Biochemist: The target is a transcriptional repressor from Spirochaetota, possibly just one domain of it.

Target sequence: MRTTIQRKVILEQLHTHTDHPGADTIYSEVRQILPRISLGTVYRNLDVLANKGIIQRLEVGGDHAHFDPNPAIHPHFFCTHCRQVSDLKWKNGTSPAWTEIIDSESLKSVNINGGTLVLEGVCAECSAEDK

Starting minibinder: SREFRRRLRRFFRRFERLLRENGLSEREIRRALEIARKQVDWMMNADDDEDDDEEMDEFFELMRPVNEKELISVLLDNFSMLHRFR

In silico complex, binder last:
């Protein structure tokens, strides 16, 4: 099995999504194209793509990882009731410098290689149902 | 690490229980567990080599009687755990 072809198909399938799917969803869709592909292969290719910064891996709420085809760091929202992940936007369209939001003294002790922002709560739809 | 080994043992007990509940024979369970251990090693070593297509075909034939949603859930739990400890 040619890894480059498998990875291309997986990435293309992920790019059809705006809903931050898990590996199981991508697996179900990709196996329609590549019937012999394993779940492990799908997961590993998503992991490789995320490590390379081509996509984002989102680990939220103790759930299996979600994958975002947009590699640019932007904030996300996780609903603790319906467990959906949605996009949020930076106030001015770009991320703030870390020194604008994190105490400079605490940053001196670390070597930052990256990061992401996930806010958790209850979405509007789940809040309306609870009424 | 000690936490990793504990979680890995929990996965294999859970996986074995799932297989037994779905009617696999002891021989089939031993073979499925053997393949699963190789998959763990593959995932942990970050090797770019593909998994063995023939062995994976065998694995999925062994999994044929297993409830697919439960199987996927168990495997994804393990993959997520492996990622955290790699």
């Amino acid at each position: 099995m040619r890894t480059t072809i498998q990875r291309k198909v997986i990435l293309e399938q992920l790019h059809t999504h705006t809903d931050h799917p898990g590996a199981d969803t991508i697996y179900s869709e990709v196996r329609q194209i590549l019937p012999r592909i394993s779940l492990g292969t799908v997961y590993r290719n998503l992991d490789v793509l995320a490590n390379k910064g081509i996509i984002q891996r989102l680990e939220v709420g103790g759930d299996h990882a979600h994958f975002d085809p947009n590699p640019a760091i932007h904030p996300h929202f996780f609903c603790t009731h319906c467990r959906q992940v949605s996009d949020l936007k930076w106030k001015n369209g770009t991320s703030p410098a870390w020194t604008e939001i994190i105490d400079s003294e605490s940053l001196k002790s670390v070597n930052i290689n990256g990061g992401t922002l996930v806010l958790e709560g209850v979405c509007a739809e789940c809040s309306a149902e609870d009424k | 690490s000690r936490e990793f080994r504990r979680r890995l043992r929990r996965f294999f007990r859970r996986f074995e229980r799932l297989l037994r509940e779905n009617g696999l024979s002891e021989r089939e369970i031993r073979r499925a567990l053997e393949i699963a251990r190789k998959q763990v090693d593959w995932m942990m070593n970050a090797d770019d080599d593909e998994d063995d297509d023939e062995e994976m075909d065998e694995f999925f034939e062994l999994m044929r009687p297993v409830n697919e949603k439960e199987l996927i859930s168990v495997l994804l739990d393990n993959f997520s755990m492996l990622h955290r400890f790699r």

Structural biologist: None of these binders has been made or assayed; all structures and outcomes are predictions.

Biochemist: The first variant changes binder Asp53, a loop residue with no steady target contact, to Pro. What happens?

Structural biologist: It ranks far higher than the start and becomes the reference, the design we build on and compare against. Pro53 only grazes target Arg36, so contacts hardly explain the gain. Proline restricts the backbone and may hold the loop in a useful shape.

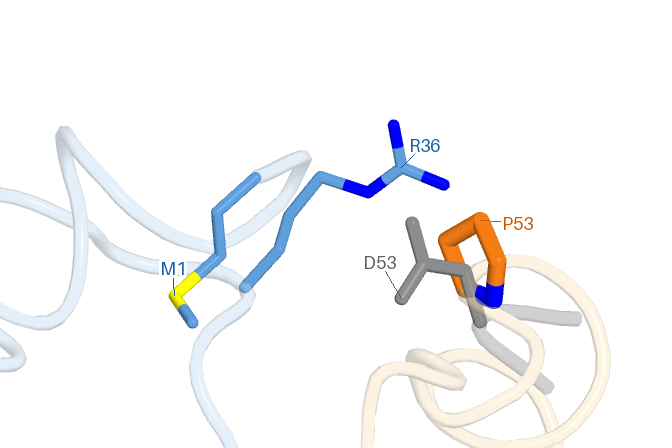
Binder Asp53 to Pro, with the old side chain gray, the new one orange, and target Met1 and Arg36 blue. The close-ups each come from a single predicted structure, whose polar contacts are dashed; the text goes by what most predictions agree on, which may be fewer bonds.

Biochemist: Leu76, in the binder's fourth helix, rests against target Asp24, Tyr43 and His64. What about Leu76 to Phe?

Structural biologist: The calculation strongly disfavors it and finds no reliable placement for the binder. Both residues are hydrophobic, but the larger, rigid ring probably doesn't fit where leucine does.

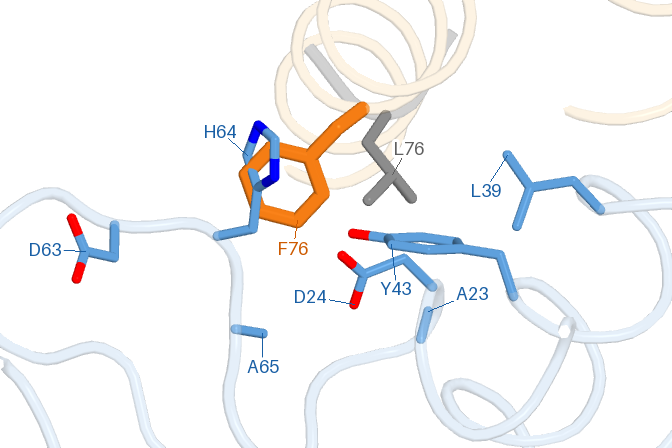
Binder Leu76 to Phe, overlaid on the reference pose near target Asp24, Leu39, Tyr43 and His64.

Biochemist: In the same helix, Glu68 forms a salt bridge with target Arg31. How does Glu68 to Asp fare?

Structural biologist: Predicted affinity is much lower, and the binder's position becomes uncertain. Aspartate keeps the charge but is one carbon shorter, so it may not reach the arginine.

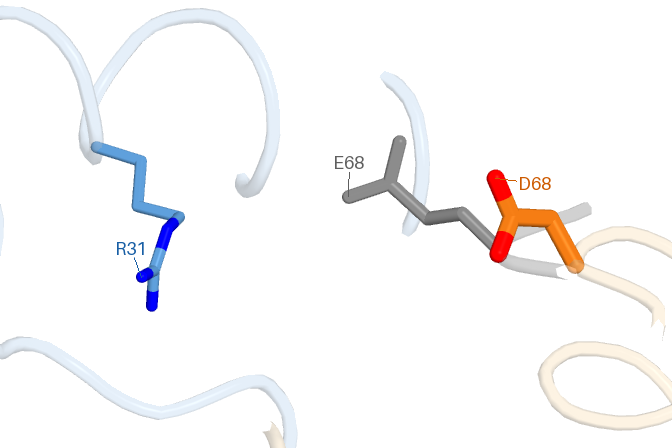
Binder Glu68 to Asp, with target Arg31.

Biochemist: And Asp49 to Ile? That binder loop residue only brushes target Arg44.

Structural biologist: It ranks far lower, with no convincing complex. Such a light contact doesn't explain that, though a hydrophobic, branched residue may suit neither the loop's shape nor the positive surface nearby.

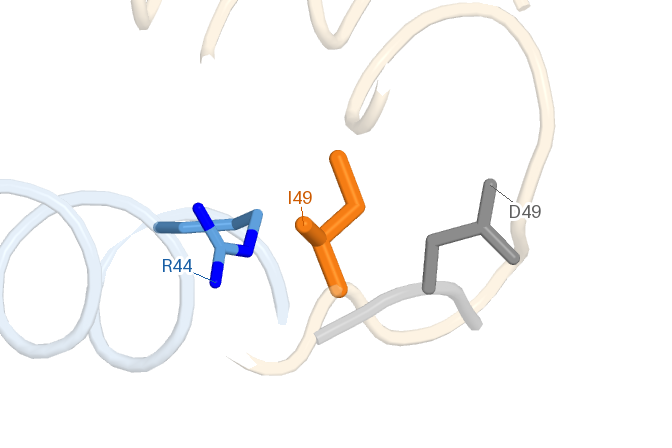
Binder Asp49 to Ile, with target Arg44.

Biochemist: Further along the loop, Asp51 hydrogen-bonds to target Ser38 and Thr41. What does Asp51 to Asn do?

Structural biologist: It is predicted to be very damaging. Asn51 makes no lasting contact, and binder Phe60 leaves target Ile37 and Ser38, although binder Ile72 gains contact with target Leu39. The charged carboxylate is probably a better acceptor for those hydroxyls than a neutral amide.

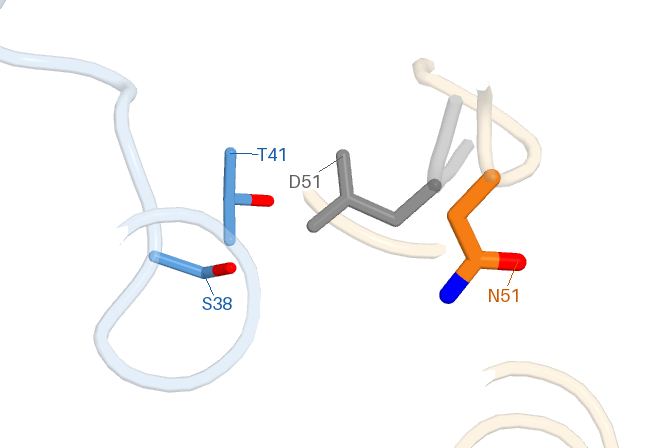
Binder Asp51 to Asn, with target Ser38 and Thr41.

Biochemist: Binder Ser80, in the fourth helix, lightly touches target Tyr43 and His64. What about Ser80 to Leu?

Structural biologist: That is heavily disfavored, and no dependable pose emerges. Leucine may be unwelcome because it adds bulk beside polar groups without offering them a hydrogen bond.

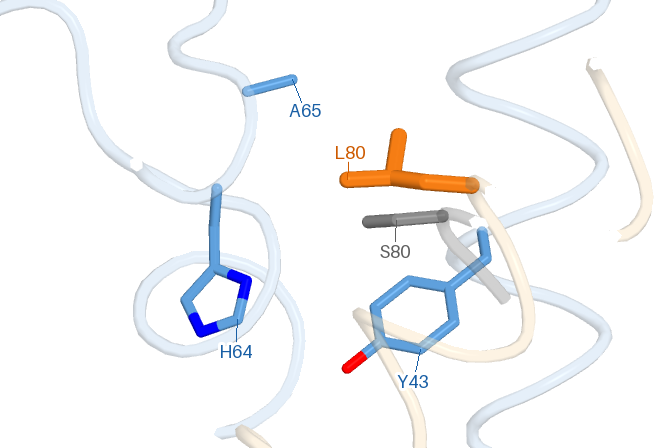
Binder Ser80 to Leu, with target Tyr43, His64 and Ala65.

Biochemist: Back in the binder's loop, Ala46 just reaches target Arg44. How does Ala46 to Asp compare?

Structural biologist: It ranks lower. Despite its opposite charge, Asp46 still only skims Arg44, and binder Glu50 loses its packing against target Arg2. Another carboxylate may distort this already acidic loop.

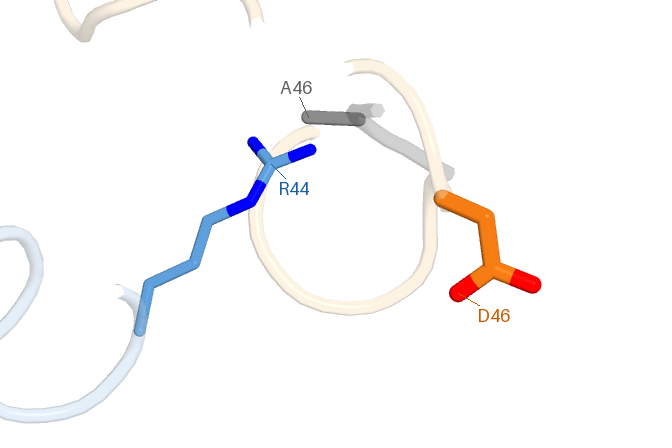
Binder Ala46 to Asp near target Arg44, with the old binder overlaid on the new pose.

Biochemist: Phe79, in the binder's fourth helix, lies against target Leu39, Gly40 and Tyr43. What happens with Phe79 to Trp?

Structural biologist: Predicted affinity falls sharply, and the binder cannot be placed with confidence. The target's glycine lets a ring approach closely, and I suspect that snug fit leaves no room for an indole.

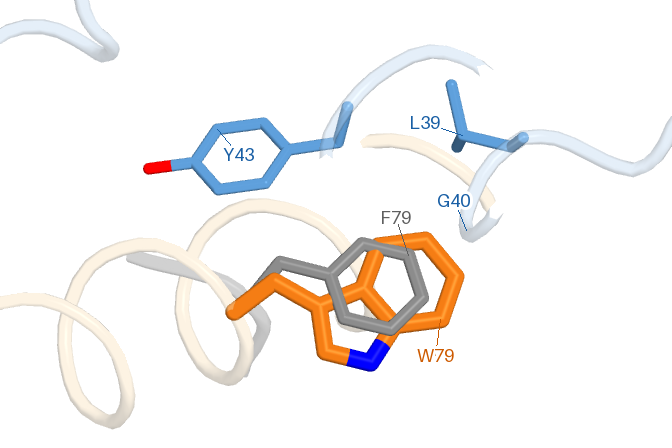
Binder Phe79 to Trp, with target Leu39, Gly40 and Tyr43.

Biochemist: A turn further on, His83 hydrogen-bonds to target Asp47 and leans on target Arg57. And His83 to Trp?

Structural biologist: This variant ranks far below the reference and has no trustworthy pose. The broad, rigid ring probably cannot reproduce histidine's polar contact among these charged residues.

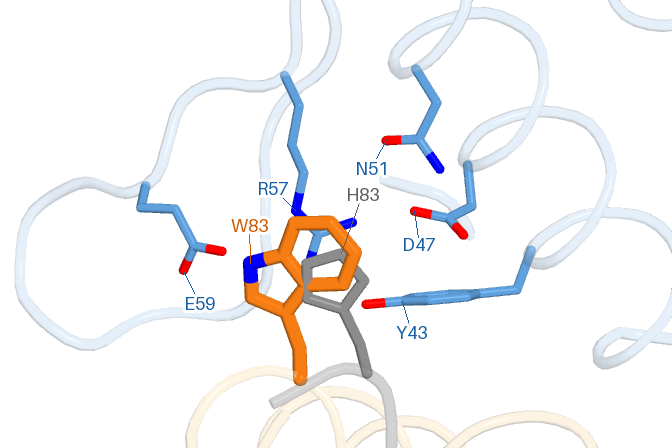
Binder His83 to Trp, with target Tyr43, Asp47, Arg57 and Glu59.

Biochemist: Now Glu50 to Asp together with His83 to Arg. In the binder's loop, Glu50 touches target Arg2 and Thr3, while His83 meets target Asp47 and Arg57.

Structural biologist: The pair is predicted to be tolerated, ranking about level, so the reference stays. Asp50 keeps that packing, forms a salt bridge with Arg2 and hydrogen-bonds to Thr3. Arg83 lies against target Asp47 and Arg57 and pairs with target Glu59, but puts its positive charge near that of Arg57. Binder Ile72 also picks up target Leu39. Gains and costs may cancel, though the replacements can't be judged separately.

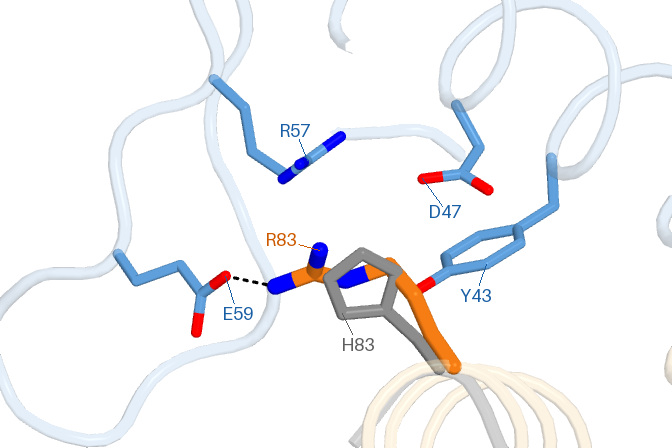
Binder His83 to Arg, with target Tyr43, Asp47, Arg57 and Glu59.

Biochemist: What about binder Phe79 to Gly, at the position covering target Leu39, Gly40 and Tyr43?

Structural biologist: It is strongly disfavored, leaving the complex poorly defined. Glycine removes the ring and tends to destabilize helices. Taken with the tryptophan result, this suggests the site needs something close to phenylalanine's size.

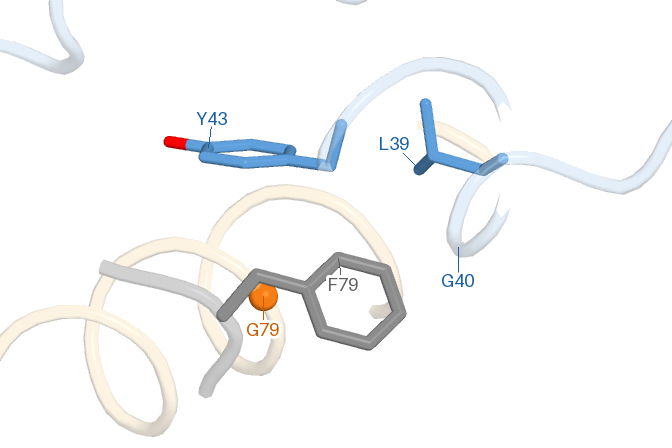
Binder Phe79 to Gly, with target Leu39, Gly40 and Tyr43.

Biochemist: Asp52, in the binder's loop, has no persistent partner on the target. How does Asp52 to Pro do?

Structural biologist: The calculation strongly favors it, and the reference now carries Pro52 and Pro53. Pro52 itself only brushes target Thr3 and Thr41. However, binder Asp48 gains a backbone hydrogen bond with target Arg7, a salt bridge with Arg44 and packing against Val48. Some contacts go: binder Trp42 with target Gly40, binder Glu50 with target Arg2, and binder Asp51's hydrogen bond to target Thr41. The adjacent prolines probably set the loop in a shape that presents Asp48 well.

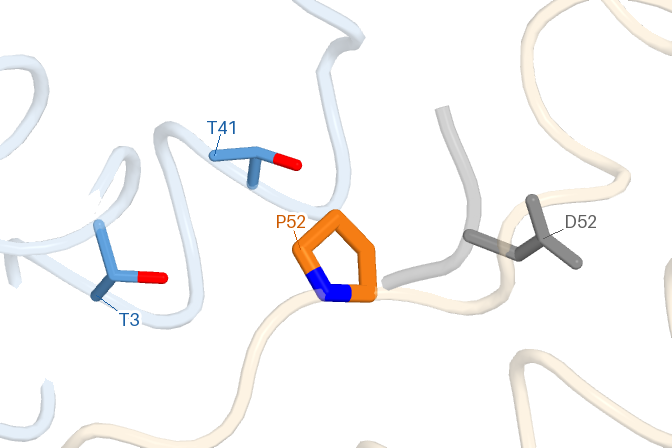
Binder Asp52 to Pro near target Thr3 and Thr41, with the old binder overlaid on the new pose.

Biochemist: The binder's own Asp47, also in the loop, makes glancing contact with target Arg44. What about Asp47 to Leu?

Structural biologist: Predicted affinity is lower. Leu47 makes a backbone hydrogen bond with Arg44, but target His64 loses its packing with binder Asp77 and its hydrogen bond with binder Ser80. The loop change may shift how the fourth helix sits.

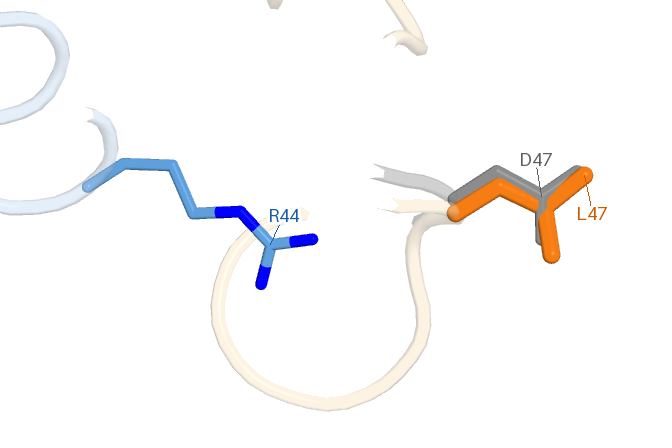
Binder Asp47 to Leu, with target Arg44.

Biochemist: Next come Asp49 to Glu and Asp77 to Tyr together. Binder Asp49 now forms a salt bridge with target Arg7, and Asp77, in the fourth helix, touches and hydrogen-bonds to target His64.

Structural biologist: Together they rank much lower. Glu49 pairs with target Arg7 and Lys52, but Tyr77 scarcely meets His64, and binder Asp51 loses its hydrogen bond to the backbone of target Thr3. Either replacement could be responsible; the added salt bridge apparently doesn't offset the losses.

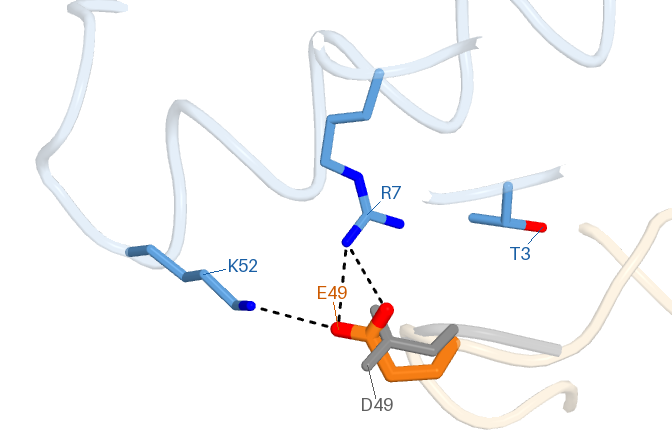
Binder Asp49 to Glu, with target Thr3, Arg7 and Lys52.

Biochemist: Trp42, in the binder's second helix, sits against target Thr41 and Arg44. What does Trp42 to His do?

Structural biologist: It is predicted to be highly damaging, and no credible pose remains. The smaller, more polar ring probably cannot replace the broad face that tryptophan offers the arginine.

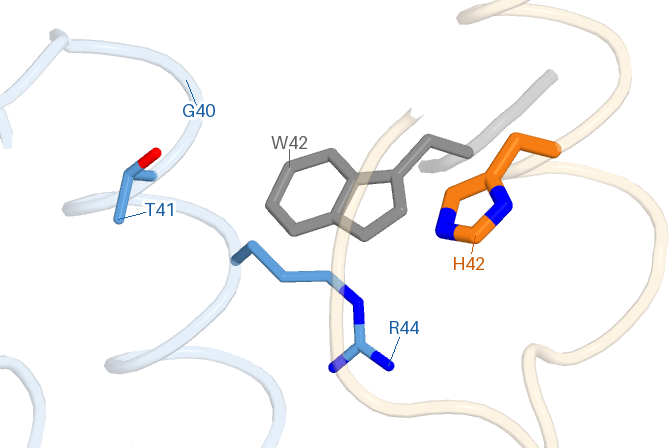
Binder Trp42 to His, with target Gly40, Thr41 and Arg44.

Biochemist: And Phe60 to Asn with Ser80 to Asp? Phe60, in the binder's third helix, rests on target Arg36, and binder Ser80 now hydrogen-bonds to target His64.

Structural biologist: This variant ranks higher, and both replacements enter the reference. Asn60 only grazes target Arg36, Ile37 and Ser38. Asp80 hydrogen-bonds to target Tyr43, forms a salt bridge with Arg57 and lies against His64. Binder Leu75 and Leu76 gain contact with target Leu39. Meanwhile, target Arg36 loses a backbone hydrogen bond with binder Asp57 and a salt bridge with binder Glu61, and binder Asp77 no longer packs against His64. Aspartate plausibly satisfies polar partners that leucine at position 80 cannot, but neither replacement can take the credit alone.

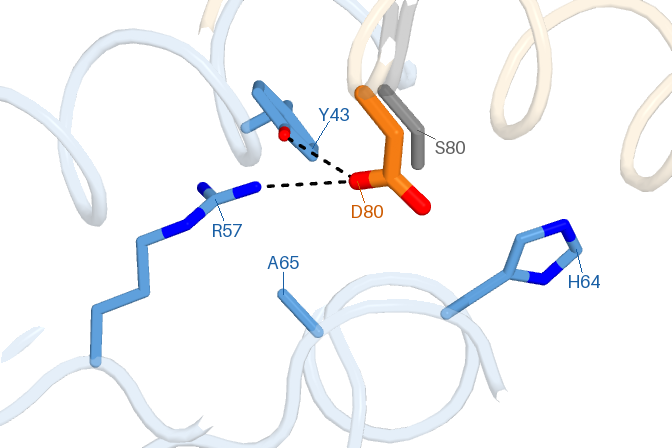
Binder Ser80 to Asp, with target Tyr43, Arg57, His64 and Ala65.

Biochemist: Binder Ser73, in the fourth helix, is in marginal contact with target His64. What about Ser73 to Gln?

Structural biologist: Predicted affinity is essentially unchanged, so the reference keeps serine. Gln73 touches His64 just as lightly, suggesting that its extra length finds nothing useful.

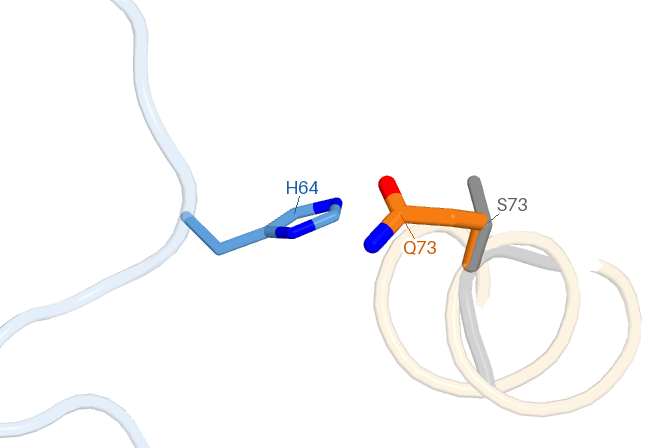
Binder Ser73 to Gln, with target His64.

Biochemist: Which design ranks highest overall?

Structural biologist: The one combining Asp52 to Pro, Asp53 to Pro, Phe60 to Asn and Ser80 to Asp. It ranks far above the start, with a confidently predicted interface.

Its sequence: SREFRRRLRRFFRRFERLLRENGLSEREIRRALEIARKQVDWMMNADDDEDPPEEMDEFNELMRPVNEKELISVLLDNFDMLHRFR

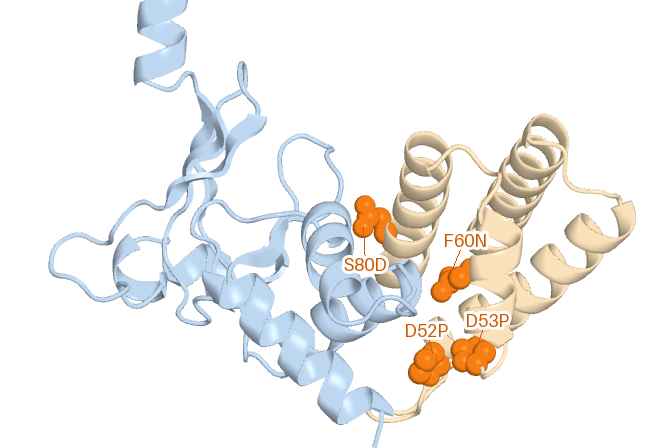
The final complex, with the target pale blue, the binder pale orange and side chains that differ from the start as orange spheres.

Biochemist: So what does this target want from a binder?

Structural biologist: The predictions favor a closely fitted hydrophobic face on the fourth helix, with Ile72, Leu75, Leu76 and Phe79 covering the patch around target Leu39 and Tyr43. In the second helix, they favor the large ring of Trp42 against target Thr41 and Arg44.

Around that core, they favor polar side chains with suitable reach: binder Glu68 for target Arg31, Asp77 for target His64, Asp80 for target Tyr43 and Arg57, and His83 for target Asp47 and Arg57. The evidence for Asp77 and Asp80 comes from paired replacements. In the binder's loop, they favor prolines at 52 and 53, with Asp48 and Asp49 facing target Arg44 and Arg7, and Asp51 hydrogen-bonding to target Thr3.

They disfavor larger rings at binder positions 76, 79 and 83, shrinking Trp42, Glu68 or Phe79, hydrophobic replacements at 47, 49 or 80, and neutralizing Asp51. Nor do they reward negative charge everywhere: an added acid that finds no firm partner, as at position 46, ranks lower.